The starting design was an 82-residue helical minibinder that lay with its first and third helices against a UPF0102 protein from Thalassospira, SAMN05428964_102431.

Target sequence: MKSGRTARNAGIYERRKAERTGRRAEWVCTLWLRLCGYRILATRFRCPVGEIDIIAQKGNLIAAVEVKNRRNIYDALNALRPKQQQRIARALSTFATRIGHHGDLRFDIIAISNGWRLKHLKNAWML

Starting binder sequence: SIFKAVAKYLERLKKFIKRQEAKGKLSKDQMDKLYELNGLLKQILVDRDNGKDTWEKFADLLRQFEQVFEALDASGVPLSEI

The predicted pose of the binder on its target:
């Protein structure tokens, strides 16, 4: 009962809860982007050089959108380290090349809290 | 807030539906889905106003919205014009 199996099951439960919370926040952000005129091209895009929470397109622009579970945009920016910024940039370049996109690329952050309160900062960083 | 954005989008969607009805180019199934999309957005606002904003209900409405929206997009409805 109190073996590693019980502790392992608790760890699996907490990880699944965290994944469900992340998916819910991601769904709210995709709704927001669609309401703002974006087309969602991918969610949870992963490749060997990096990963992106949401890739969205509006006209000639493709944005990599990083979702941070934070109350405000400044905390969300501080949570995104330069190395992660580089990984997102590499991943977006990979995605753009795969689909033949030659237009503009942008890096955004959405700070979301309480499941539905969000702030969207466009052009949050440059490389 | 997202609820303000939903309310503004709902007004634009109502106008879009009227334009599509006047054109008469969309199928009955496509028009039914547009009305369904409109209904889902209304329900999001109603639930918020009535204090019935449990996360599970909200998430279910979002899943339904995404399913309808993607079906409309795949069928060729010009959703960018909303």
């Amino acid at each position: 009962m109190k073996s590693g199996r019980t502790a392992r099951n608790a760890g699996i439960y907490e990880r699944r809860k965290a994944e469900r919370t992340g998916r819910r926040a991601e769904w709210v952000c995709t709704l927001w982007l669609r309401l703002c005129g974006y087309r969602i091209l991918a969610t949870r895009f992963r490749c060997p050089v990096g990963e992106i929470d949401i890739i969205a397109q509006k006209g000639n622009l493709i944005a990599a959108v990083e979702v941070k579970n934070r109350r405000n945009i400044y905390d969300a920016l501080n949570a995104l380290r330069p190395k992660q910024q580089q990984r997102i940039a590499r991943a977006l370049s990979t995605f753009a090349t795969r689909i033949g996109h030659h237009g503009d690329l942008r890096f955004d952050i959405i700070a979301i809290s309480n499941g539905w309160r969000l702030k969207h900062l466009k052009n949050a960083w440059m490389l | 807030s997202i609820f303000k954005a939903v309310a503004k989008y709902l007004e634009r969607l109502k106008k879009f539906i009227k334009r599509q009805e006047a054109k008469g180019k969309l199928s009955k199934d496509q028009m039914d889905k547009l009305y369904e999309l409109n209904g889902l957005l209304k329900q999001i606002l109603v639930d918020r106003d009535n204090g019935k904003d449990t996360w599970e209900k909200f998430a279910d409405l979002l899943r339904q919205f995404e399913q309808v929206f993607e079906a409309l997009d795949a069928s060729g409805v010009p959703l960018s014009e909303i």

The binder's third helix made most of the contacts. Its Trp55, Phe58, Ala59, Leu62, Arg63 and Phe65 covered a helical stretch of the target bearing Arg24, Trp27, Val28 and Leu31, while its Phe69 and Glu70 met target Arg34. From the first helix, Ile2, Phe3, Ala5 and Tyr9 reached a hydrophobic patch that included target Trp32, Leu35 and Trp116. Every structure and every effect on binding described here was computed by a predictive model, not measured.

## Mutant 1: Arg63→His

Arg63→His was evaluated for its effect on binding, and the prediction was strongly unfavorable. In the starting design, Arg63 lay against target Trp27; with histidine, the model could not place the binder reliably. Arginine offers an aromatic ring a long flank and a positive charge, which the shorter, mostly neutral histidine may have been unable to replace.

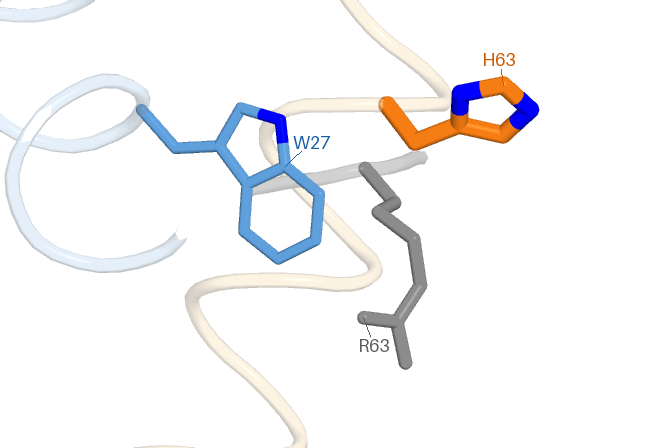
Arg63→His laid onto the earlier pose, with the old side chain in gray, the new one in orange and target Trp27 in blue. Throughout, dashed lines are the polar contacts of just the one model drawn; the description keeps to bonds found in a majority of the models.

## Mutant 2: Phe3→Leu

Carrying Phe3→Leu, the binder was predicted to attach far less firmly. Phe3, early in the first helix, had rested on target Trp116, and the mutant had no dependable pose. Leucine is hydrophobic but lacks a flat ring, so the starting interface may have relied on that aromatic pairing.

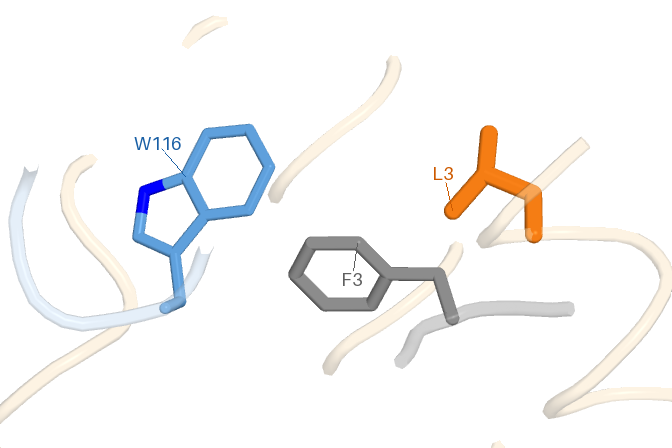
Phe3→Leu laid onto the earlier pose, beside target Trp116.

## Mutant 3: Trp55→Asp

Under Trp55→Asp, the modelled interface became much weaker. Trp55 opened the third helix and touched target Arg24, Val28 and Gly115, whereas the aspartate mutant gave no convincing complex. Trading a broad ring for a small charged group probably cost nonpolar contact. The starting design remained the current lead.

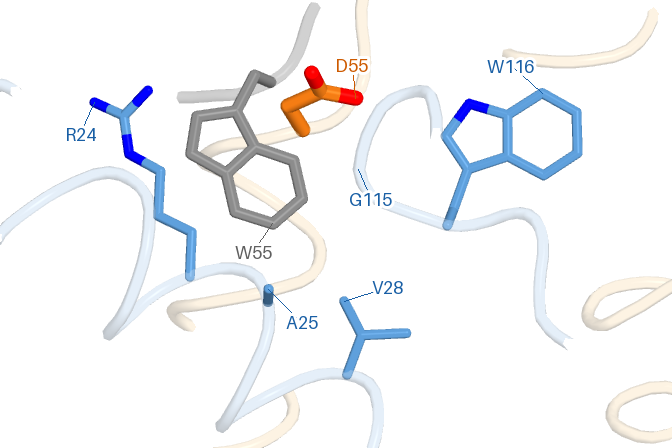
Trp55→Asp laid onto the earlier pose, near target Arg24, Val28, Gly115 and Trp116.

## Mutant 4: Leu62→Ala

With Leu62→Ala on the binder, predicted affinity increased greatly relative to the current lead. In the middle of the third helix, alanine touched target Trp27, Val28 and Leu31, just as leucine had. The differences lay elsewhere: binder Thr54 gained a hydrogen bond to target Trp116, and binder Trp55 left target Arg24 and reached Ile112 and Asn114. The first helix gave up contacts with target Leu31 and Trp32.

Leucine may have been too bulky here, with the smaller methyl group letting the helix settle against the target. This mutant became the current lead.

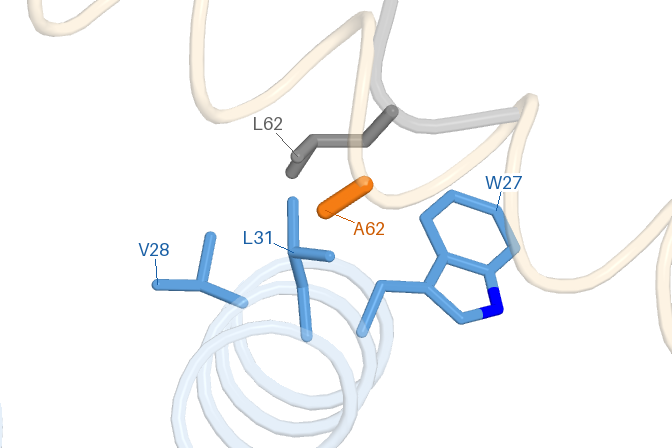
Leu62→Ala facing target Trp27, Val28 and Leu31.

## Mutant 5: Thr54→Val

The predicted effect of Thr54→Val was much weaker binding. Thr54, in the loop before the third helix, had hydrogen-bonded to target Trp116. Valine made no lasting contact, and binder Trp55 lost target Asn114. Because valine has nearly the shape of threonine but no hydroxyl, the missing hydrogen bond was a plausible cause.

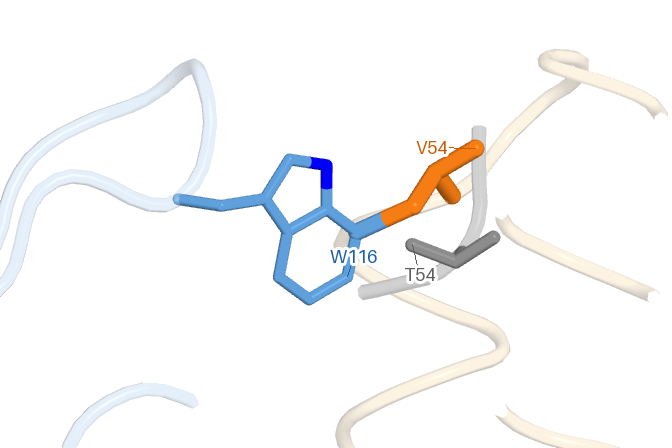
Thr54→Val beside target Trp116, with the old binder laid onto the new pose.

## Mutant 6: Phe69→Ala

The Phe69→Ala mutant's computed affinity sank far below that of the current lead. Phe69, further along the third helix, had leaned on target Arg34, a contact alanine did not maintain. Binder Phe65 picked up that arginine, but binder Phe58 lost target Val28, and Trp55 traded target Ile112 and Asn114 for Arg24. Unlike position 62, this site seemed to need its bulk to keep the helix seated.

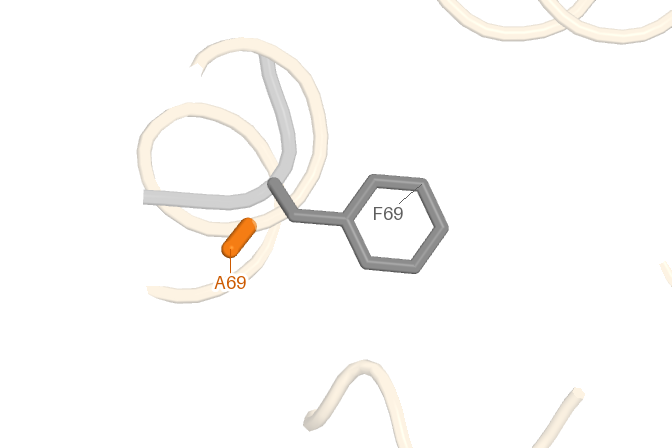
Phe69→Ala with the old binder laid onto the new pose and no target residue near enough to draw.

## Mutant 7: Trp55→Glu

When Trp55→Glu was evaluated, the computed call was strongly unfavorable. In the current lead, Trp55 nestled among target Val28, Ile112, Asn114, Gly115 and Trp116 and hydrogen-bonded to Asn114. No trustworthy pose emerged with glutamate, perhaps because burying a carboxylate among uncharged residues is costly.

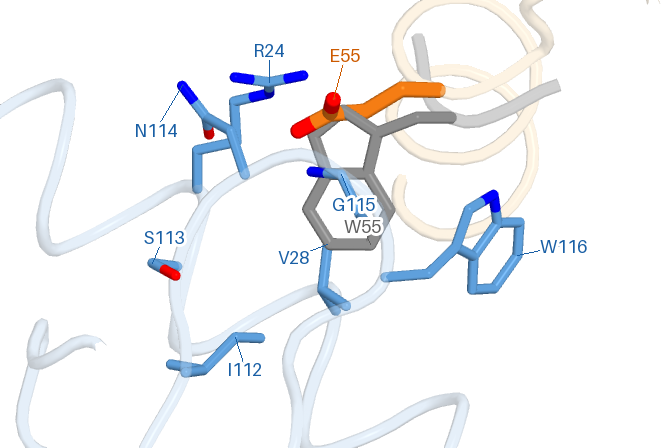
Trp55→Glu laid onto the earlier pose, near target Arg24, Val28 and Ile112 through Trp116.

## Mutant 8: Trp55→Arg

Carrying Trp55→Arg, the binder was expected to hold the target far less firmly. Tryptophan's contacts around the target's Asn114–Gly115 loop gave way to an uncertain placement. Both charges had now fared badly here, which suggested that the sign of the charge was not the problem.

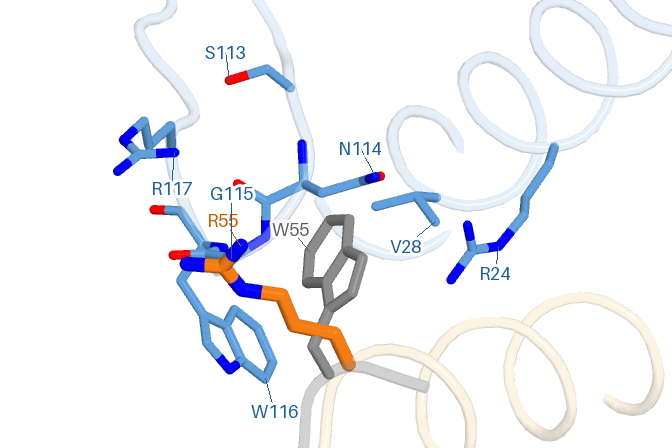
Trp55→Arg laid onto the earlier pose, near target Arg24, Val28 and Ser113 through Arg117.

## Mutant 9: Glu66→Ile

Under Glu66→Ile, the interface was predicted to weaken sharply. In the current lead, this third-helix glutamate touched target Trp27 and Thr30 and formed a salt bridge with Arg34. Isoleucine kept the packing but could not pair with the arginine, and the hydrogen bond from binder Thr54 was among the losses elsewhere. The negative charge therefore appeared to matter more than added hydrophobic surface.

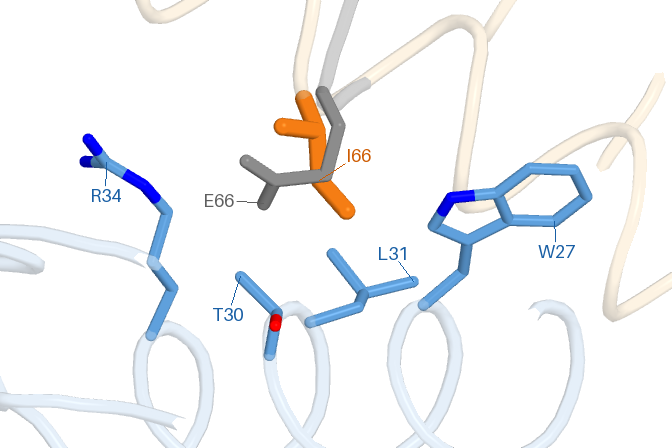
Glu66→Ile among target Trp27, Thr30, Leu31 and Arg34.

## Mutant 10: Arg63→Lys

With Arg63→Lys, modelled affinity decreased relative to the current lead. Lysine still lay on target Trp27, and binder Asp60 gained a salt bridge with target Arg24, but binder Glu66 slipped off target Trp27 and Thr30. Taken with the larger loss for histidine, this hinted that length and charge helped, while arginine's flat guanidinium group suited the indole ring best.

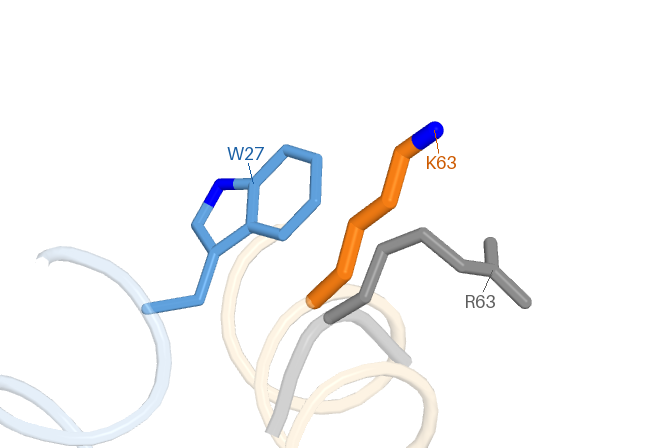
Arg63→Lys against target Trp27.

## Mutant 11: Tyr9→Ile

The expected effect of Tyr9→Ile was weaker binding. From the first helix, tyrosine had spanned target Arg34 and Leu35, whereas isoleucine reached only Leu35. The pose shifted, bringing a salt bridge between binder Asp73 and target Arg34 but breaking the Thr54 hydrogen bond, among other changes. The longer aromatic side chain may have helped fix the binder's orientation.

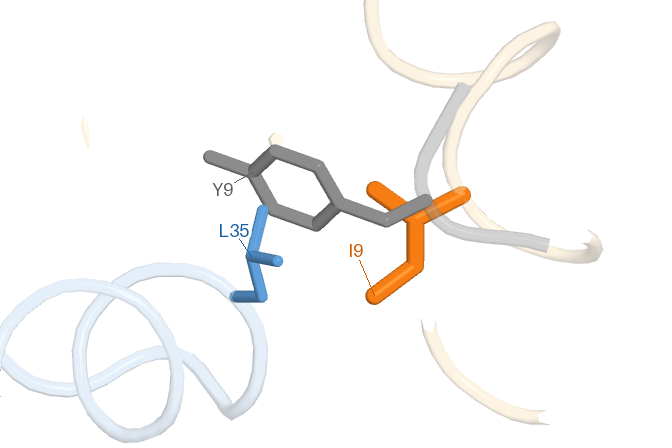
Tyr9→Ile beside target Leu35, with the old binder laid onto the new pose.

## Mutant 12: Trp55→Tyr

The Trp55→Tyr mutant's predicted affinity fell well below that of the current lead. Where tryptophan had fitted between target Val28 and the Asn114–Gly115 loop, tyrosine left the binder without a reliable position. An aromatic ring alone was apparently not enough, possibly because tyrosine differs in shape and points its polar group elsewhere.

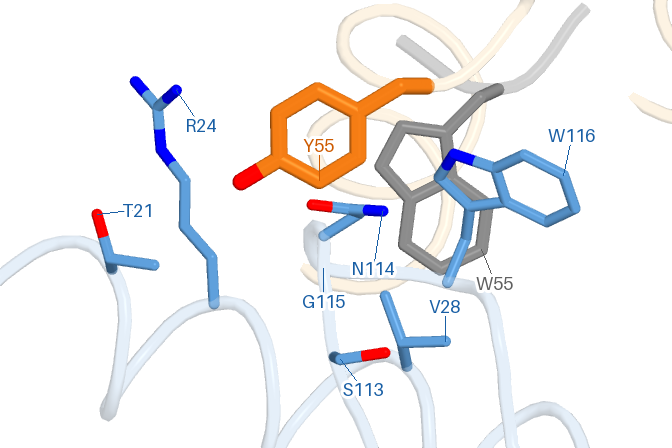
Trp55→Tyr near target Thr21, Arg24, Val28 and Ser113 through Trp116.

## Mutant 13: Trp55→Pro

Trp55→Pro was evaluated for its effect on binding, and the prediction was favorable. Of tryptophan's partners, proline kept only target Gly115 and Trp116. Binder Asp53 now touched target Trp116 too, and binder Ala5 regained target Trp32. Binder Glu56 exchanged its salt bridge with target Arg24 for simple packing, and binder Phe58 lost target Leu35. The Thr54 hydrogen bond also disappeared, so it was not needed in every arrangement.

Proline suits the first turn of a helix and restricts the backbone. It may have offered a compact, rigid, nonpolar fit that tyrosine and the charged residues could not. This mutant, carrying Leu62→Ala + Trp55→Pro, became the current lead.

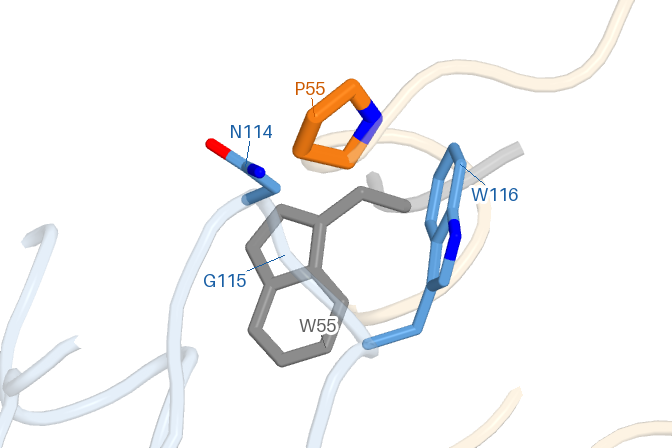
Trp55→Pro beside target Asn114, Gly115 and Trp116, with the old binder laid onto the new pose.

## Mutant 14: Glu70→Ser

Carrying Glu70→Ser, the binder was predicted to attach about as firmly as the current lead. A salt bridge from the third helix to target Arg34 became a hydrogen bond to the same residue. A neutral polar partner may have sufficed because binder Glu66 still supplied a countercharge. The edit was not carried forward.

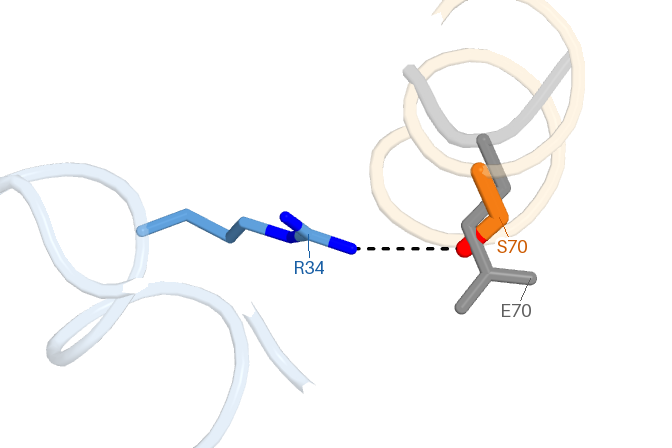
Glu70→Ser next to target Arg34.

## Mutant 15: Asp53→Leu

Under Asp53→Leu, the modelled interface became neither appreciably stronger nor weaker. Both side chains touched target Trp116 from the loop before the third helix, and binder Glu66 gained contact with target Trp27. Tolerance of such different chemistry suggested a partly exposed position at the rim. The current lead kept Asp53.

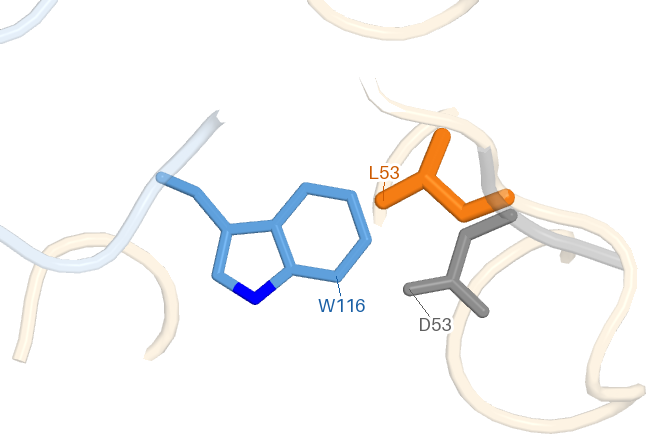
Asp53→Leu next to target Trp116.

## Mutant 16: Ala62→Val

With Ala62→Val on the binder, computed affinity decreased relative to the current lead. Both residues touched target Trp27 and Leu31, so the contacts did not explain the drop. Since leucine had also ranked below alanine, limited space was a reasonable inference, and valine's branched side chain is less suited to a helix as well. Ala62 stayed.

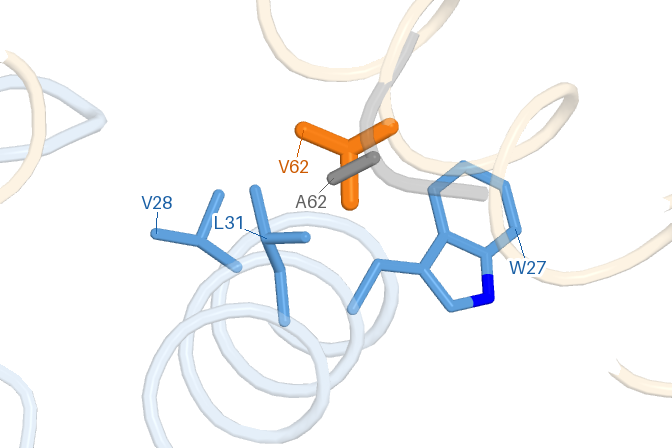
Ala62→Val facing target Trp27, Val28 and Leu31.

## Mutant 17: Phe3→Val

The predicted effect of Phe3→Val was that binding stayed about the same, although valine did not sustain phenylalanine's contact with target Trp116. Leucine here had been very costly in the starting design. The ring may have become dispensable once binder Asp53, Pro55 and Phe58 also met that tryptophan, but both the replacement and the background differed, leaving this uncertain. The edit was not kept.

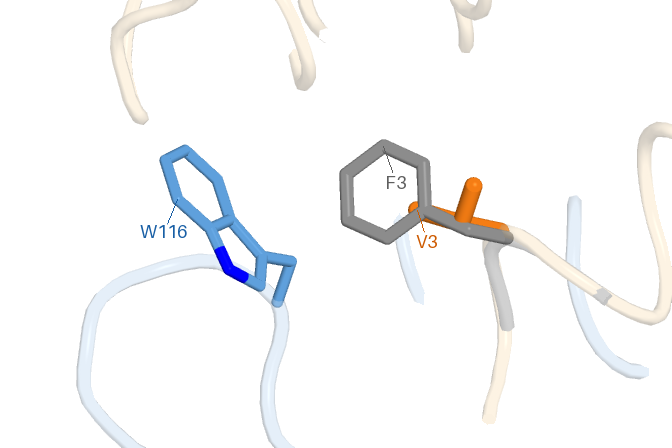
Phe3→Val near target Trp116.

## The resulting design

The best design carried Leu62→Ala + Trp55→Pro. It was predicted to bind far better than the start, with a confidently modelled interface.

Final binder sequence: SIFKAVAKYLERLKKFIKRQEAKGKLSKDQMDKLYELNGLLKQILVDRDNGKDTPEKFADLARQFEQVFEALDASGVPLSEI

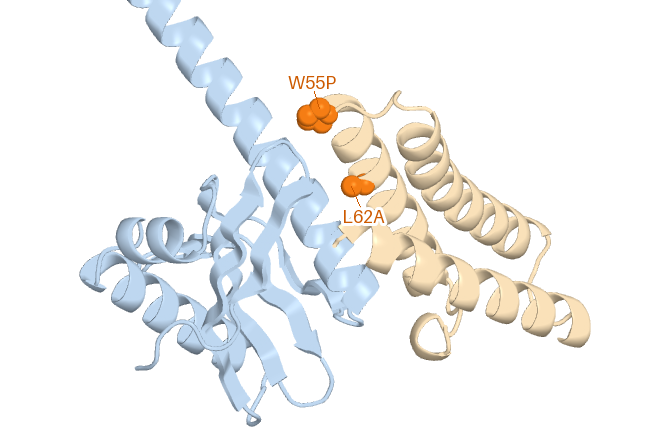
The whole final complex, with the target in pale blue, the binder in pale orange and the side chains from Leu62→Ala + Trp55→Pro as orange spheres.

## What the predictions favored

The predictions favored a binder helix lying along target Trp27, Val28 and Leu31, with a small alanine at position 62 and arginine at 63 against Trp27. Binder Phe58 and Phe65 flanked the alanine, though neither was varied. Around target Arg34 and Leu35, the preferred binder residues were an acidic Glu66 and the aromatic Phe69 and Tyr9. Beside target Gly115 and Trp116, proline did best at binder position 55, followed by tryptophan; with tryptophan there, threonine was also preferred to valine at 54.

In the final background, the binder tolerated valine at 3, leucine at 53 or serine at 70. The predictions argued against anything bulkier than alanine at 62, charged residues or tyrosine at 55, histidine or lysine at 63, a nonpolar replacement at 66, and removing the rings at 9 and 69.